Let's begin with an arginine. It sits in a loop of our target, a DUF3060 domain-containing protein from Acidovorax, and brings a long, positively charged side chain to a site rich in glycines and acids.

Here is the target: MFISLLSACGGSSDEGHVVTVDGISMDKTINKTGRYDLEVTGARNDVTVSAGNTVGRIIVAGVNNRIFVLETATVERIELDGSGNTVYVPKGHKPPVTRHGNNNDVIER

And here is the starting design, an 89-residue minibinder: MKLSFKVKKEKDKSPEEQFKEVVEKIKKEVGAEKESMMIIDNPEYTLFIGQLNYKKDGKEYEIVIIYIYYKEKGEGKLKIMESEEKSSQ

Backbone model:
Amino acid sequence: MFISLLSACGGSSDEGHVVTVDGISMDKTINKTGRYDLEVTGARNDVTVSAGNTVGRIIVAGVNNRIFVLETATVERIELDGSGNTVYVPKGHKPPVTRHGNNNDVIER
Amino acid sequence: MKLSFKVKKEKDKSPEEQFKEVVEKIKKEVGAEKESMMIIDNPEYTLFIGQLNYKKDGKEYEIVIIYIYYKEKGEGKLKIMESEEKSSQ
Repeated sequence: MFISLLSACGGSSDEGHVVTVDGISMDKTINKTGRYDLEVTGARNDVTVSAGNTVGRIIVAGVNNRIFVLETATVERIELDGSGNTVYVPKGHKPPVTRHGNNNDVIER
Repeated sequence: MKLSFKVKKEKDKSPEEQFKEVVEKIKKEVGAEKESMMIIDNPEYTLFIGQLNYKKDGKEYEIVIIYIYYKEKGEGKLKIMESEEKSSQ
């Protein structure tokens, strides 16, 4: 019955190819080998994708979430839904981006 | 804290009406001082986001309500999250 700790209050999950961060004001660093998708839901979460990681999709749903994709990490696609969400990607890395809502940005740095 | 629910379509209510009822119920229960809602409609799903703020025992709290309604299946996921806000003084 309580097998899925991943549906608990404010947390993240790591179930193979999908990493989920759901919460408010969480600060999480993701470091995995292999390709995975990242789903961030909630408000004011800070999520860091470690250097050299390979991410398929980044999907953000919420308000004022920030995702930091560090040097040499790659992202195949970004989807931002909501308001004020930002994904920072390495300079020169320009994945396709879908945006819905307001003030959602992908910034090279 | 997070609570997640699968929500079936009610025959007599739109997803928007269902979401507003959830937000209103929570607003009344906690005595929220501020409320905001956002609706983002896409071909495959509609995303509803609600934010409520309230005070209790000298502390400030934020509730974030996120409802993703998948149009083809006629069902959705409802997530309710609550956190104590940090005071800025």

Every structure and outcome you will meet was predicted by a model, with nothing measured in an experiment. All mutations were in the binder, and each mutant was built on the best design so far and compared with it.

## Mutant 1

For Y45L with L47R, the predicted outcome was a large loss of affinity. On the binder's third strand, Tyr45 had hydrogen-bonded to the target's Glu79 and Asp81, and Leu47 had rested against Asp81. Leucine cannot make those bonds, and arginine, however suitable near acids, may have been too long. The model could no longer place the binder reliably.

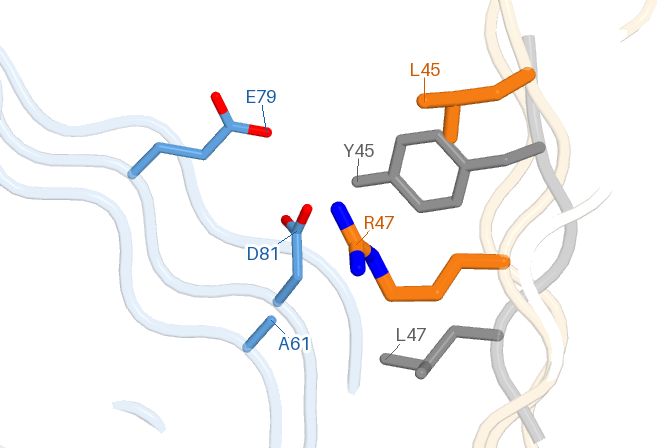
L47R and Y45L beside target Ala61, Glu79 and Asp81, with old side chains in gray, new ones in orange and target residues in blue. Each close-up shows one of several predicted models, with close polar atoms joined by dashes; the description keeps to bonds found in a majority of the models.

## Mutant 2

The computed binding outcome for M1F with M38F was a loss. Position 1 only grazed the target either way. On the second strand, Met38 had covered the target's Gly82 and Ser83, whereas phenylalanine kept only Ser83, and the binder's Ile66 left target Thr41. Perhaps a rigid ring followed this loop less well.

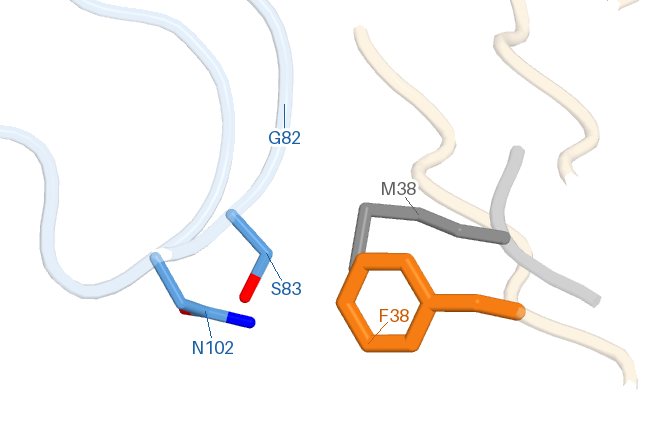
M38F near target Gly82, Ser83 and Asn102.

## Mutant 3

As a result of I49K and K79F, much of the predicted affinity was lost. The binder's Ile49 had lain against target Gly62 and Val63, and its Lys79 had formed a salt bridge with Asp22. Putting charge on a nonpolar patch and removing it beside an acid could each explain why no dependable pose emerged.

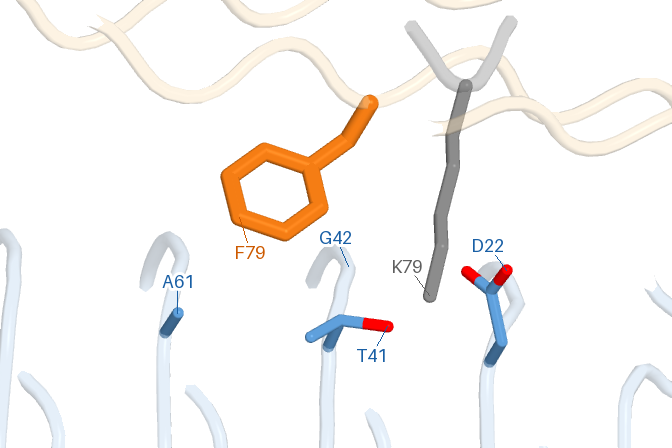
K79F with target Asp22, Thr41, Gly42 and Ala61.

## Mutant 4

The L47G, E62R mutant probably bound far less strongly. Glycine removed the side chain that had met target Asp81. On the fourth strand, Glu62 had paired with our arginine, the target's Arg44, so the replacement presumably set like charges together. The binding pose became uncertain.

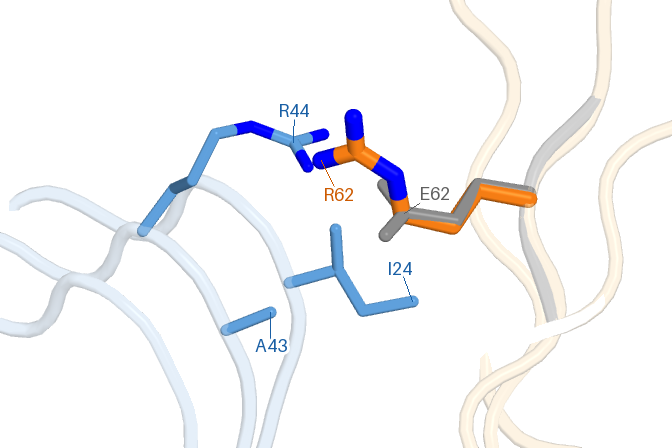
E62R, with the mutant laid onto the earlier design's pose, near target Ile24, Ala43 and Arg44.

## Mutant 5

With I40W and L47V, predicted affinity was lower. Valine still reached target Asp81. On the second strand, Ile40 had touched the target's Gly82, His100 and Gly101; tryptophan traded His100 for Ser83, which the binder's Met38 lost. The large ring may have crowded its neighbor.

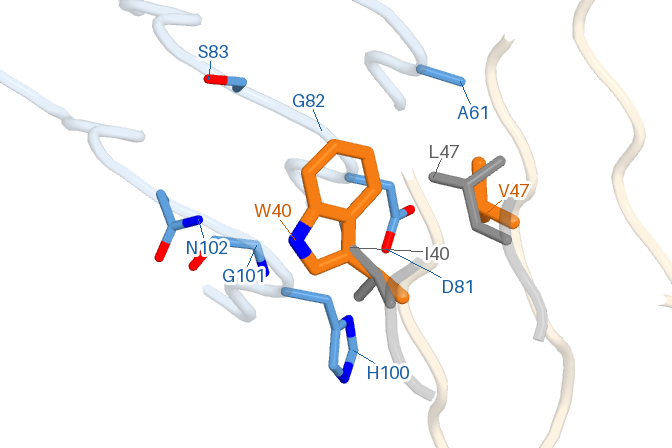
I40W and L47V among target Asp81, Gly82, Ser83, His100 and Gly101.

## Mutant 6

In the N42L, L47F mutant, modelled recognition of the target was much poorer. The binder's loop residue Asn42 had leaned on target His100, and Leu47 on Asp81. More hydrophobic bulk may have suited this polar corner badly, though without a trustworthy pose we cannot say which mutation mattered.

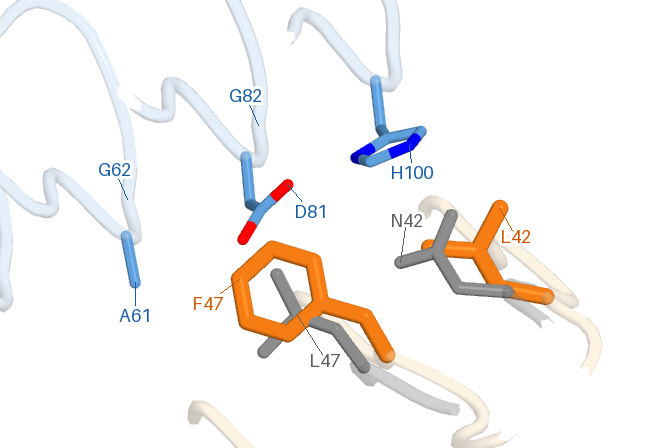
L47F and N42L near target Ala61, Asp81 and His100.

## Mutant 7

For E62A with E82Q, the prediction was a drop in affinity. Alanine gave up the salt bridge to target Arg44 and only brushed that residue and Ile24, while position 82 stayed marginal. The binder's Glu85 took over the pairing with Arg44, which apparently did not compensate.

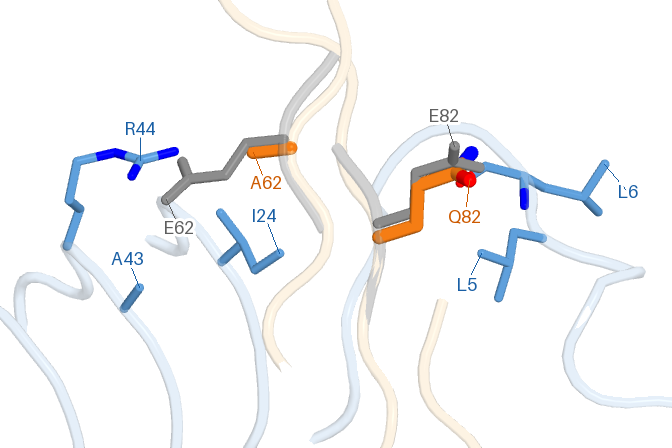
E62A and E82Q with target Ile24, Ala43 and Arg44.

## Mutant 8

The computed outcome for K2V with E62Y was a gain in binding. On the first strand, Lys2 had touched target Ala8 and formed a salt bridge with Asp22; valine simply nestled against Gly10 and Asp22. Tyr62 spread over the target's Ile24, Ala43 and Arg44, while the binder's Glu85 again paired with Arg44. Plausibly the ring added packing while the charge remained satisfied, although the mutations were not separated. Both were carried forward.

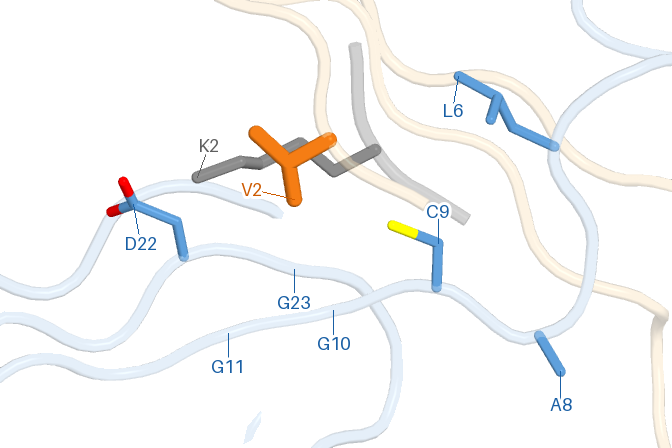
K2V near target Ala8, Gly10 and Asp22.

## Mutant 9

As a result of I26M and V64K, predicted affinity fell sharply. Ile26, in the binder's helix, had no lasting target contact, but Val64, on the fourth strand, had sat against target Ile24. A charge on that hydrophobic surface was the likelier reason the model found no reliable pose.

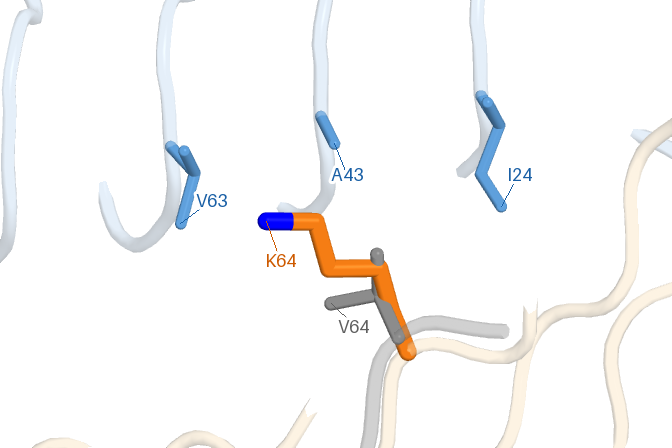
V64K, with the mutant laid onto the earlier design's pose, near target Ile24, Ala43 and Val63.

## Mutant 10

The V2E, E85R mutant was expected to bind much less strongly. Position 2 lost target Gly10 and now held an acid against Asp22. In the binder's final loop, Arg85 made no stable contact where glutamate had paired with target Arg44. Repulsion at either place could have outweighed new packing between binder Ile49 and target Val63.

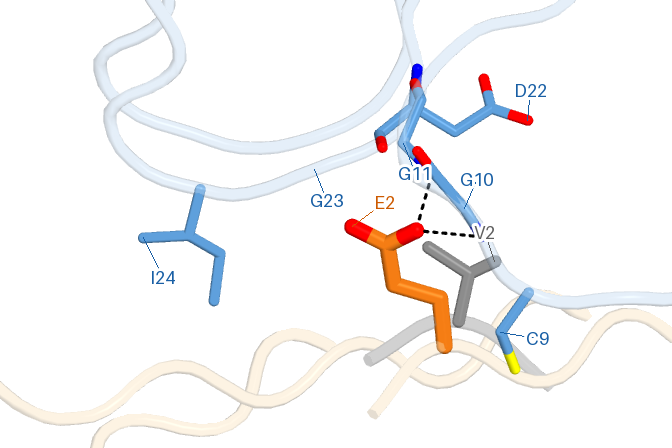
V2E beside target Gly10, Asp22 and Ile24.

## Mutant 11

With M1W and I49T, computed affinity was far lower. The binder's Met1 had by now settled against target Cys9, and Ile49 against Gly62. Tryptophan added bulk at the chain's start, and threonine made the third strand's contact smaller and more polar. No convincing pose remained to tell those effects apart.

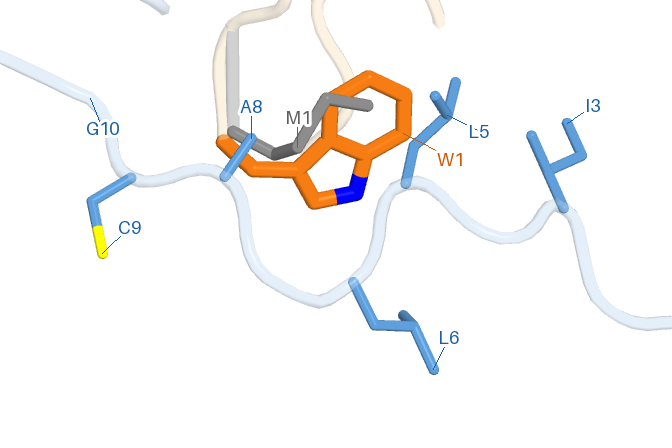
M1W near target Ala8, Cys9 and Gly10.

## Mutant 12

In the I49N, I66W mutant, predicted recognition was much weaker. Asn49 left target Gly62 and only skimmed Ala61 and Val63. On the fourth strand, Ile66 had covered target Thr41 and Gly42; tryptophan kept Thr41 and both packed against Ala61 and hydrogen-bonded to its backbone. New contacts, then, guaranteed nothing. Every polar replacement at position 49 had fared badly, though always alongside another mutation.

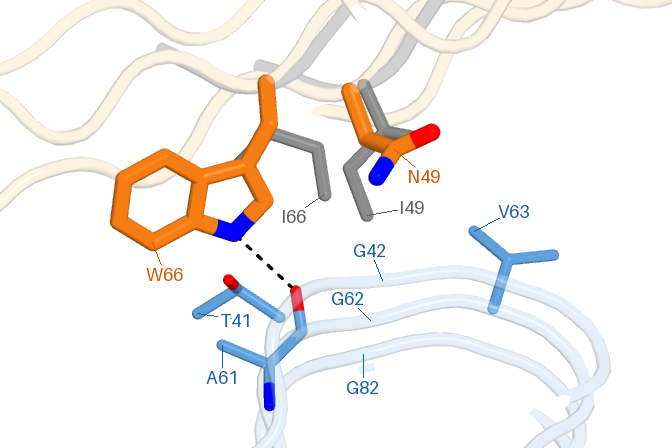
I66W and I49N with target Thr41, Gly42, Ala61, Gly62 and Val63.

## Mutant 13

For N42K with I68R, the predicted outcome was a gain of affinity. Asn42 had been hydrogen-bonded to target His100; lysine instead formed salt bridges with Glu79 and Asp81. Position 68, previously without steady contact, now just reached target Ala61. Some packing by the binder's Val2, Met38 and Ile40 disappeared, so charge matching seemed the likeliest benefit, though it was not isolated. Both mutations joined the best design so far.

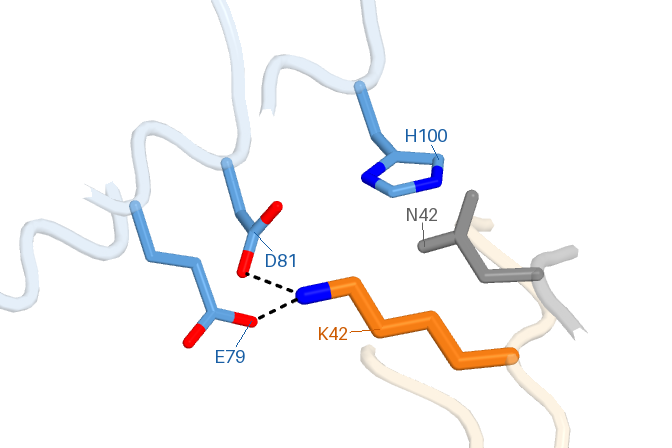
N42K with target Glu79, Asp81 and His100.

## Mutant 14

The modelled binding outcome for S4A with Y62E was a large loss. The binder's Ser4 had shared a backbone hydrogen bond with target Leu6, which alanine scarcely touched. Glu62 regained its salt bridge to target Arg44, but the tyrosine's packing and Glu85's pairing both vanished. That looked a poor trade, though S4A may have contributed.

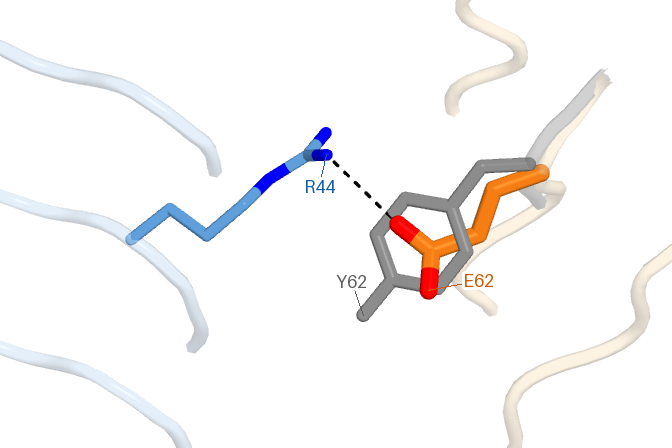
Y62E beside target Arg44, with the old binder laid onto the new pose.

## Mutant 15

As a result of K8E and E85L, a great deal of predicted affinity was lost. On the first strand, Lys8 had packed against target Phe2 and bonded to it backbone to backbone, while Glu85 had paired with Arg44. Neither replacement held a steady contact. The binder shifted, perhaps for want of those anchors, and Tyr62 came off target Ile24.

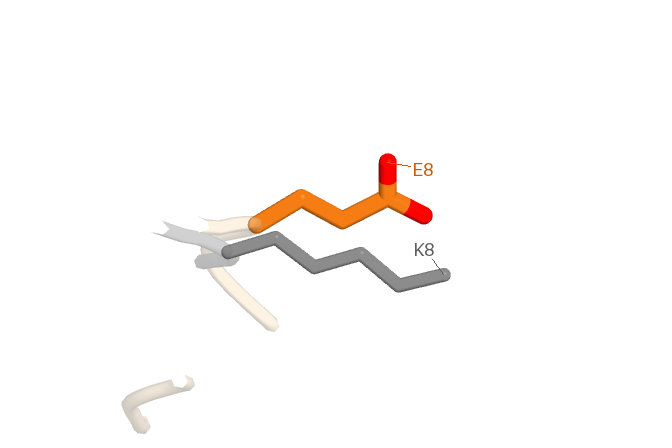
K8E, with the old binder laid onto the new pose and no target residue close enough to draw.

## Mutant 16

The S4A, R68K mutant probably bound far more weakly. This time Ala4 kept the backbone bond to target Leu6, and Lys68 gained a salt bridge with Asp22 and a hydrogen bond to Thr41. But the pose moved, separating binder Lys42 from target Glu79 and binder Ile40 from His100. The local contacts did not explain that movement.

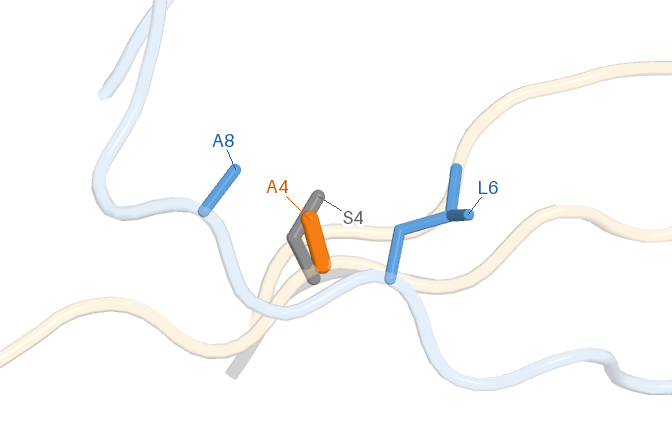
S4A near target Leu6 and Ala8, with the old binder laid onto the new pose.

## What the predictions favored

The best design overall was mutant 13, carrying K2V, N42K, E62Y and I68R. It was predicted to bind far better than the start, with a confidently modelled interface.

Its sequence was: MVLSFKVKKEKDKSPEEQFKEVVEKIKKEVGAEKESMMIIDKPEYTLFIGQLNYKKDGKEYYIVIIYRYYKEKGEGKLKIMESEEKSSQ

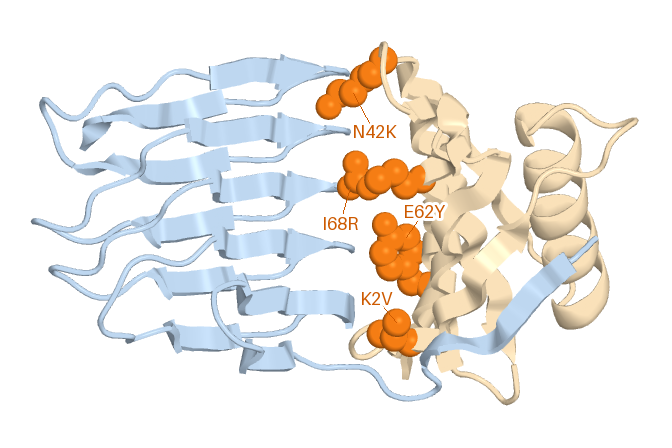
The whole final complex, with the target in pale blue, the binder in pale orange and side chains differing from the start as orange spheres.

So what did this target want? Mutations always came in pairs, so these are inferences. The predictions favored pairing the binder's first strand, through the backbones of Ser4, Lys6 and Lys8, with the target's Leu6, Ser4 and Phe2. They favored a hydrophobic cover over target Ile24, Thr41 and Gly42, supplied by binder Val64, Ile66 and Met81, and moderately sized aliphatic side chains at binder positions 38, 40, 47 and 49.

Around that core, they favored matched charges: binder Lys42 facing target Glu79 and Asp81, and binder Lys79 facing Asp22. They disfavored polar residues at binder positions 49 and 64, large rings at 38, 40, 47 and 66, losing Ser4, and like charges facing each other. And our arginine, the target's Arg44, was best served by a pair of binder residues: an aromatic ring at position 62 to lie against it and an acid at position 85 to meet its charge.